We begin with an 86-residue minibinder, modelled against a bacterial DUF6194 domain-containing protein.

Here is the target: MNESEISQYIIATFEGVDVVVASGDSFFFYNPDRNVPPDHRCMFVTIVTSDINDQFSNLNRPSVFRLNIGIDKQTFRSLFGKPSLPSGSDSAAISGENESSYDFTALDQIMPHPVYGRMFWVCVLNPGEETFETKVRQLLGEAYNLAVSKYKRLAASR

And here is the starting design: MRREYEIGNRKVIITEENGIYRIQLFEREDGSDEFTFVDELEMDEERAKELVELQIGEMEGPLEDYLDELLAQALVLFDIINAERQ

Co-folded model of the target and the binder:
Amino acid sequence: MNESEISQYIIATFEGVDVVVASGDSFFFYNPDRNVPPDHRCMFVTIVTSDINDQFSNLNRPSVFRLNIGIDKQTFRSLFGKPSLPSGSDSAAISGENESSYDFTALDQIMPHPVYGRMFWVCVLNPGEETFETKVRQLLGEAYNLAVSKYKRLAASR
Amino acid sequence: MRREYEIGNRKVIITEENGIYRIQLFEREDGSDEFTFVDELEMDEERAKELVELQIGEMEGPLEDYLDELLAQALVLFDIINAERQ
Repeated sequence: MNESEISQYIIATFEGVDVVVASGDSFFFYNPDRNVPPDHRCMFVTIVTSDINDQFSNLNRPSVFRLNIGIDKQTFRSLFGKPSLPSGSDSAAISGENESSYDFTALDQIMPHPVYGRMFWVCVLNPGEETFETKVRQLLGEAYNLAVSKYKRLAASR
Repeated sequence: MRREYEIGNRKVIITEENGIYRIQLFEREDGSDEFTFVDELEMDEERAKELVELQIGEMEGPLEDYLDELLAQALVLFDIINAERQ
């Protein structure tokens, strides 16, 4: 599955999806009325193509991208256990140094997000068709449902 | 309070004084040692809580325990704002 195919799947499958593209990265939100300001959007998927934001996955390789998905806490813990806590310091870096050893450059492997795993985000580089069909589709659906739930909760509190 | 984060070619400084959070973004070119100021967000504690809770749901402690989550939301917000300016 390539970037375009994954993007088309998300847009065609889920209602109310809004997409923003920045510097080759794609950001997917639940924004059914297209009127939620940037600081209130319920993001649930990103597709990133460069090392601008972090260098864990070596995204400068030709045709390599990272699909990032925000899933619920229980599913994340079922896959990986509890996320590691960052070091407590005034200048703490956002990096997972004491987690299980993952090769964040590996293709077609579902892993905790190297930076946002503590917020229950997972990632996969260049998912193959089998991984997409058997694992990623379910994660995307769960992430979407979570984003919808967050959106409704915020709307009710207004 | 002050926290500094370096993530690839980006550096973020979060400061808080009298309930006001300032989040400053700096960037460098590949191979450079020089970070230059790019953009900033300023918000009170209530707005900062709203950003964090948008991602994780209700917080179970003080905002100071969720600065990494605030950073993550701020980075996404900087990217969205920049995309909309183009």

Every structure and effect we discuss is a computed prediction, plausible but never checked by experiment.

The binder's second helix makes most of the contact. Its A72 rests against target Y116 and M119, V76 against target M43, and I80 against target F29 and P38. On either side, D68 and E84 form salt bridges with target R118 and R41, respectively. The first helix adds L54, lying on target H40 and L154, while R10 in the second strand hydrogen-bonds to target N53. Each mutant is built on the best design so far, which we will call the incumbent.

## Mutant 1

Take L75->I, in the second helix, where the leucine only grazes target Y116. This variant is predicted to gain a great deal of affinity, and it becomes the incumbent.

Curiously, I75 has no lasting contact with the target. Elsewhere, binder Q55 gains a hydrogen bond to target W121, I56 meets target M119 and E69 meets target R118, while A72 leaves target M119. The branched side chain may act indirectly, by adjusting how the helices sit.

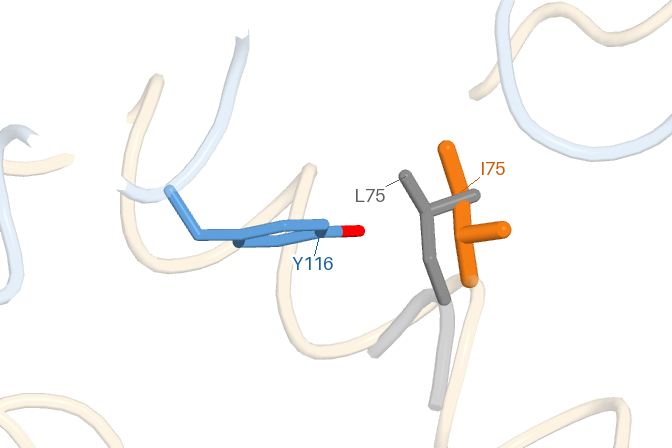
L75->I beside target Y116, with the old side chain in gray, the new one in orange and the target residue in blue. Only one of the repeated predictions is pictured each time, with dashes for its possible hydrogen bonds; some don't hold up in repeat predictions, and the text doesn't count them.

## Mutant 2

Staying on that helix, consider Q73->M/D79->I/I80->V. Q73 lies against target M119, D79 skims target A22, F27 and N53, and I80 touches target F29 and P38. Edited this way, the binder is expected to bind much more strongly, so we keep all three.

M73 stays on target M119, I79 settles onto target F27, and V80 reaches target V20 and F27 as well as F29 and P38. Binder Q55 loses its new hydrogen bond, and R47 slips off target D39. Replacing a carboxylate with hydrocarbon plausibly suits this aromatic patch, though we cannot credit any one mutation.

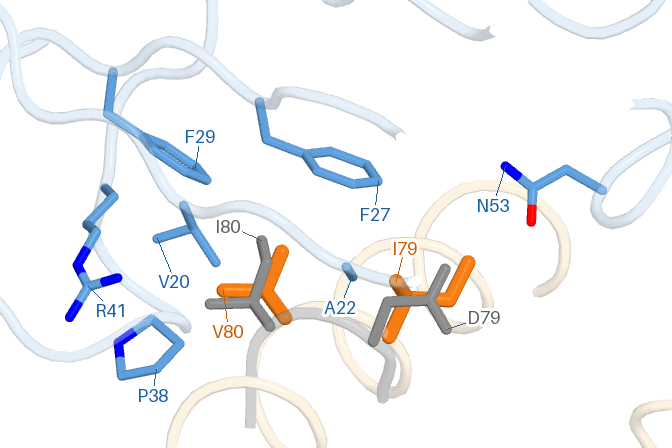
I80->V and D79->I among target V20, A22, F27, F29 and P38.

## Mutant 3

D44->T changes a fourth-strand residue with no regular partner on the target. If it were made, predicted binding would be about the same, and the incumbent stays. The threonine finds no partner either, which probably explains why.

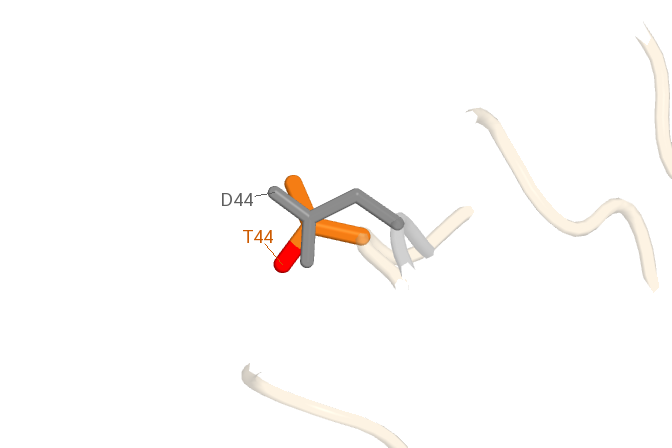
D44->T, with no target residue near enough to draw.

## Mutant 4

Now we have I7->L/D44->T/L51->F. In the first strand, I7 rests on target D54 and V115. D44 is off the interface, and L51, in the first helix, brushes target D39. The variant is predicted to gain affinity, and all three mutations carry forward.

The new side chains touch just what the old ones did, but binder L54 now leans on target H40, and M73 on target Y116. Binder Q55 and I56 give up target M119 and F120, respectively. Since D44->T did little alone, subtle repacking from position 7, position 51 or both seems likely.

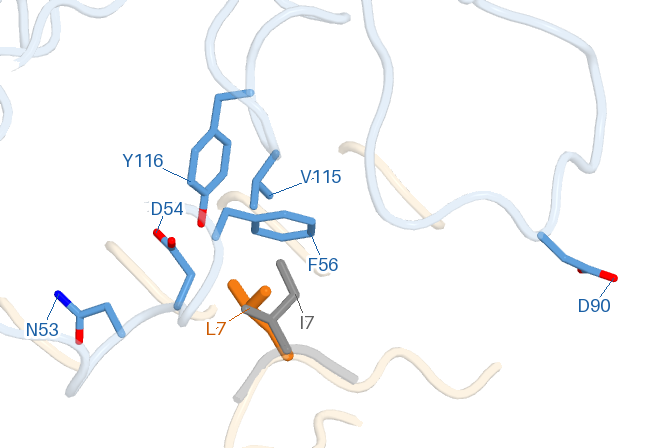
I7->L near target D54, F56, V115 and Y116.

## Mutant 5

In L7->F/V80->I/E84->S, we replace the leucine on target D54 and V115, the valine in the target's aromatic patch, and the glutamate paired with target R41. With these mutations, the binder is expected to bind far less strongly.

F7 adds target F56 to its contacts, but I80 misses target P38 and S84 hardly reaches target R41. A short, neutral serine cannot replace a salt bridge, and the larger side chains at 7 and 80 may fit less well.

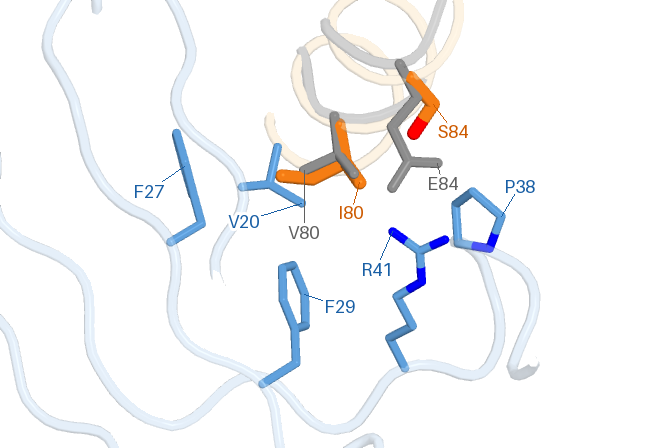
V80->I and E84->S with target V20, F27, F29, P38 and R41.

## Mutant 6

What about L7->A/F51->P/E84->R? L7 sits on target D54 and V115, F51 grazes target D39, and E84 pairs with target R41. If these mutations were made, modelled binding would be severely compromised.

The binder shifts, taking M73 off target Y116 and A83 off target A22. A7 makes only glancing contacts. R84 finds a salt bridge to target D18 but brings its positive charge close to target R41. Repulsion, lost packing and a proline straining the first helix could all contribute.

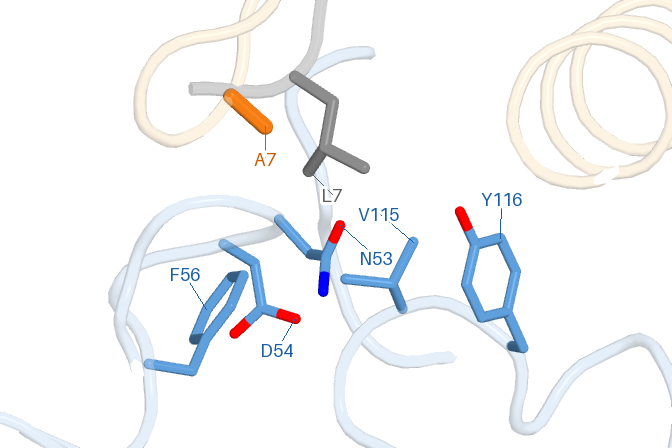
L7->A alongside target N53, D54, F56 and V115.

## Mutant 7

Turn to R10->K/E60->A/V80->P. R10 hydrogen-bonds to target N53, the loop residue E60 forms a salt bridge with target K73, and V80 nestles among target V20, F27, F29 and P38. This variant is predicted to lose affinity.

K10 scarcely meets target N53, A60 has no partner, and both P80 and binder L77 lose target P38. The first helix also trades some contacts. Proline lacks the backbone hydrogen a helix needs, so local distortion is plausible, though the lost polar contacts cloud the picture.

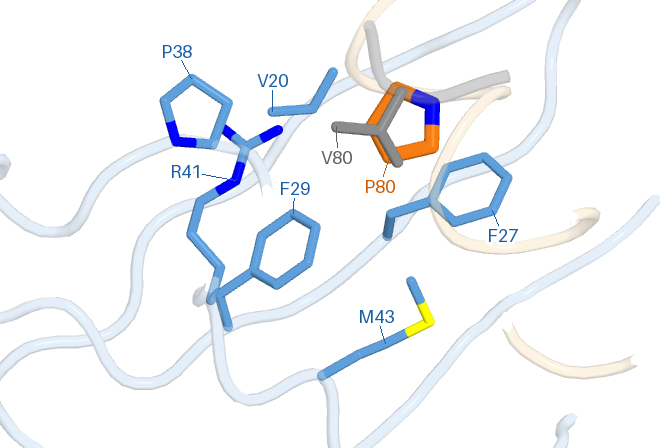
V80->P facing target V20, F27, F29 and P38.

## Mutant 8

Y5->F/R47->H/D68->L spans the first strand and both helices. Y5 lightly touches target V115, as D68 does target R118. R47 lies on target H40 and holds target D39 through a salt bridge and a hydrogen bond to its backbone. So edited, the binder is expected to bind much more weakly.

No reliable placement on the target emerges for this mutant, so we have no new contacts to explain the loss or to single out a mutation.

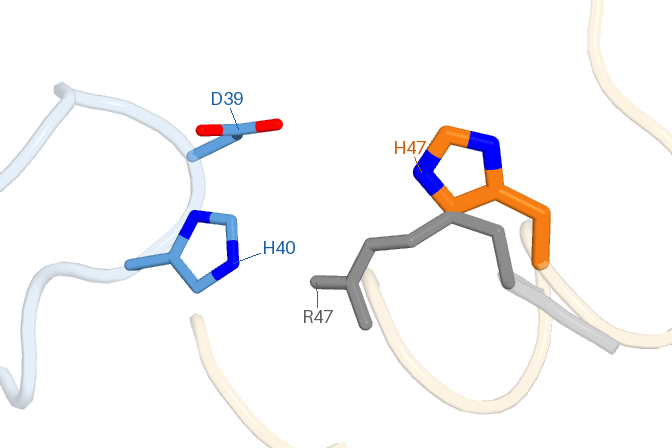
R47->H with target D39 and H40.

## Mutant 9

Back on the second helix, we have D65->H/E69->Y/I79->G. D65 hydrogen-bonds to target S87. E69 lies against target R118 and M119, pairing with the arginine's charge, and I79 covers target F27. Were these mutations made, predicted binding would suffer badly.

H65 lets go of the target, Y69 keeps the packing without the salt bridge, and G79 leaves target F27. Glycine offers the ring no side chain and tends to loosen helices, which may compound the loss of the charge pair.

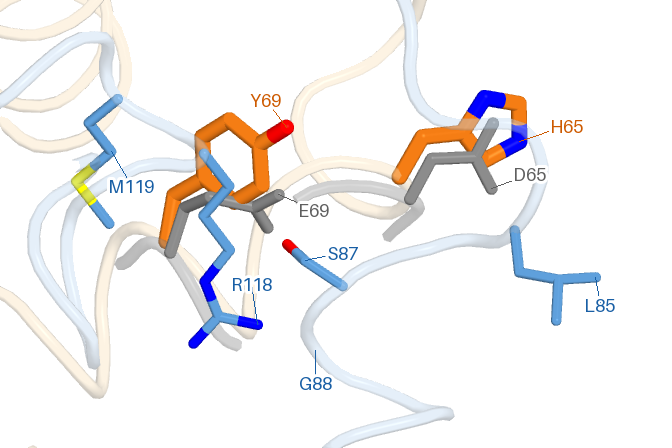
E69->Y and D65->H near target S87, R118 and M119.

## Mutant 10

Consider R47->Q/E58->P/D65->E. R47 engages target D39 and H40, E58 sits in a loop without a consistent partner, and D65 bonds to target S87. The variant is predicted to keep roughly the affinity of the incumbent, which remains in place.

None of the new residues holds on to the target, and binder V80 loses target F27. Apparently the polar contacts at 47 and 65 are dispensable, perhaps because water serves those groups nearly as well.

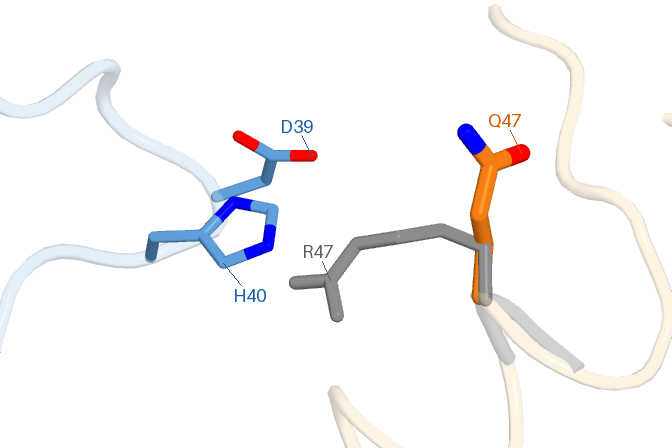
R47->Q next to target D39 and H40.

## Mutant 11

L54->R/E69->L/A72->Y involves both helices. L54 rests on target H40, K150 and L154, E69 pairs with target R118, and A72 sits against target Y116 with a backbone hydrogen bond. Given these mutations, the binder is expected to bind far less tightly.

R54 bonds to the backbone of target D39 but stops packing against target K150 and L154. L69 forfeits the salt bridge, while Y72 adds target V115. The new contacts seem not to repay those lost, and tyrosine may crowd a spot suited to alanine.

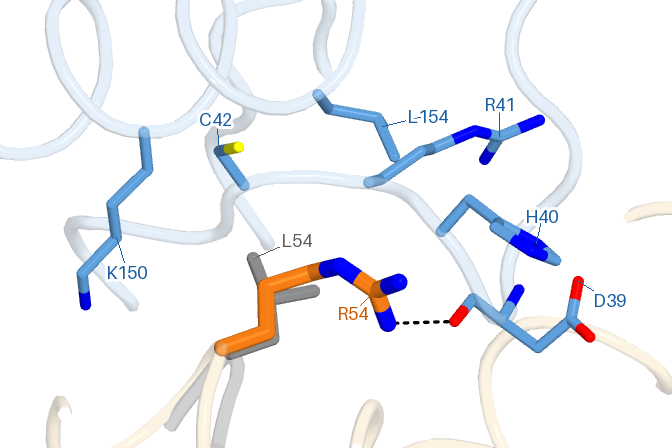
L54->R amid target D39, H40, K150 and L154.

## Mutant 12

Now take Y5->L/L54->I/I79->Q. Y5 skims target V115, L54 lies across target H40, K150 and L154, and I79 leans on target F27. If we made these mutations, computed binding would be compromised.

L5 picks up target I94. I54 keeps its backbone hydrogen bond to target K150 but loses the packing there. Q79 still meets target F27 and bonds to target N53. Possibly leucine's shape fits better at 54, or a polar amide at 79 costs more to bury than its hydrogen bond returns.

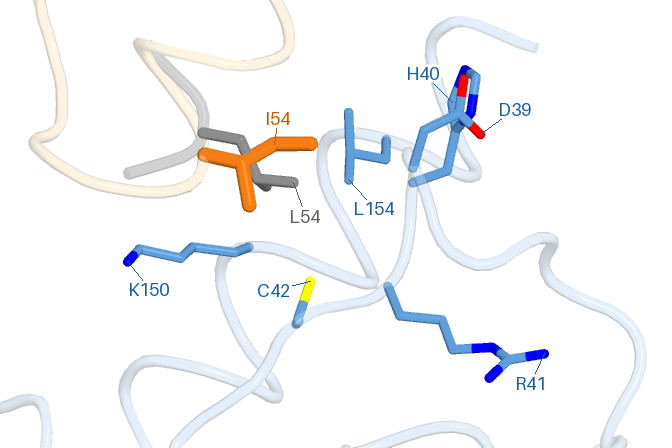
L54->I with target H40, C42, K150 and L154.

## Mutant 13

D68->E/A72->W/I81->Y runs along the second helix. D68 just reaches target R118, A72 abuts target Y116, and I81 rests on target P38. This variant is predicted to lose a great deal of affinity.

Yet E68 makes a salt bridge to target R118, W72 adds target V115 and M119, and Y81 hydrogen-bonds to target D39. Notice, though, that binder M73 loses target Y116 and V80 loses target F27. The bulky rings may unseat the helix. That would fit the earlier tyrosine at 72, although neither mutant isolates the position.

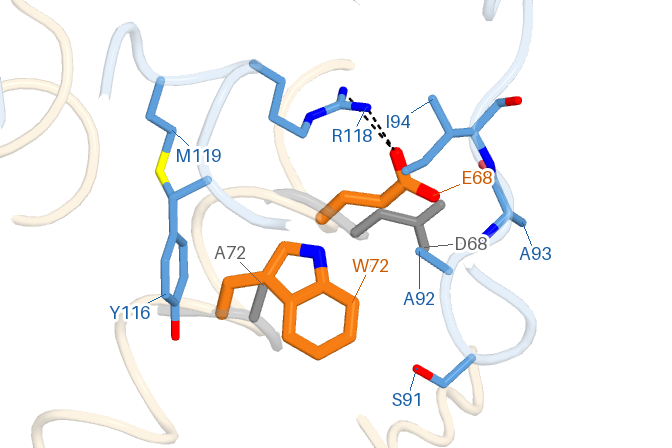
A72->W and D68->E beside target I94, Y116, R118 and M119.

## Mutant 14

In I56->L/M59->I/G61->E, the first helix's I56 touches target M119, while the two loop residues have no persistent target contact. Edited like this, the binder is expected to bind about as strongly, so we retain the incumbent.

L56 adds target F120, and I59 and E61 stay unengaged. Binder E60 loses its salt bridge to target K73. These changes may be minor, or they may cancel.

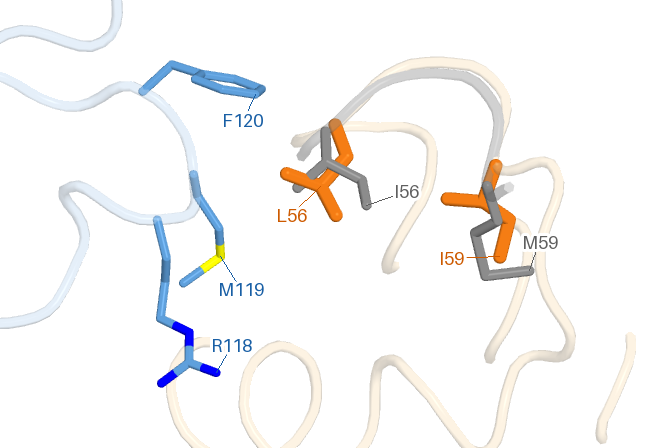
I56->L and M59->I with target R118, M119 and F120.

## Mutant 15

I56->V shortens that same side chain on target M119. If it were made, modelled binding would be essentially untouched, and the incumbent stands.

V56 still reaches target M119, and binder Q55 joins it there. The position seems to accept any of these branched hydrophobic residues.

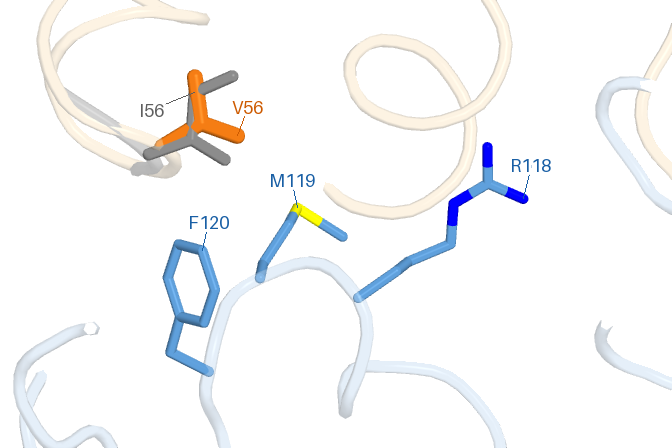
I56->V near target R118, M119 and F120.

## Mutant 16

D68->N removes the charge from a residue that brushes target R118. The variant is predicted to roughly match the incumbent's affinity and is not adopted.

N68 makes the same faint contact, suggesting that the charge here contributes little.

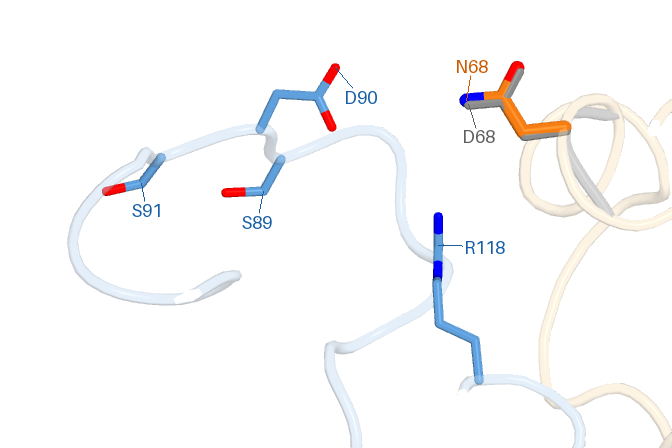
D68->N alongside target S89, D90, S91 and R118.

## What the target asks for

The best design is mutant 4, which carries I7->L/D44->T/L51->F/Q73->M/L75->I/D79->I/I80->V. It is predicted to bind far better than the start, with a confidently modelled interface.

Here is its sequence: MRREYELGNRKVIITEENGIYRIQLFEREDGSDEFTFVDELEMTEERAKEFVELQIGEMEGPLEDYLDELLAMAIVLFIVINAERQ

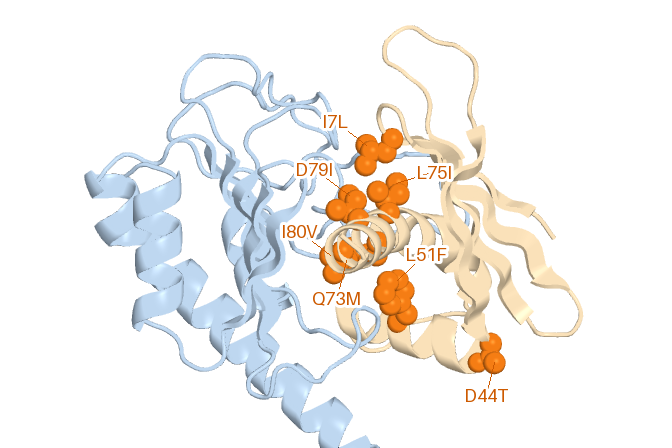
The whole final complex, with the target in pale blue, the binder in pale orange and side chains that differ from the start as orange spheres.

The predictions favor a second helix with a compact hydrophobic face. Binder V76, I79 and V80 cover the patch around target F27, while A72 and M73 lie against target Y116, the methionine also reaching target M119. Isoleucine at 75 helps, apparently indirectly. Glutamates at 69 and 84 flank this face, pairing with target R118 and R41. Leucine at 7 meets target D54 and V115, and leucine at 54 meets target H40, K150 and L154. Binder position 56 accepts several aliphatic side chains, and the charges at 47, 65 and 68 look optional.

Most mutations came in groups, so the warnings are inferences. The predictions disfavor large rings at 72, polar residues or glycine at 79, proline within the helices, and giving up the glutamates at 69 and 84. Above all, they favor side chains that fit snugly over larger ones that merely touch more of the target.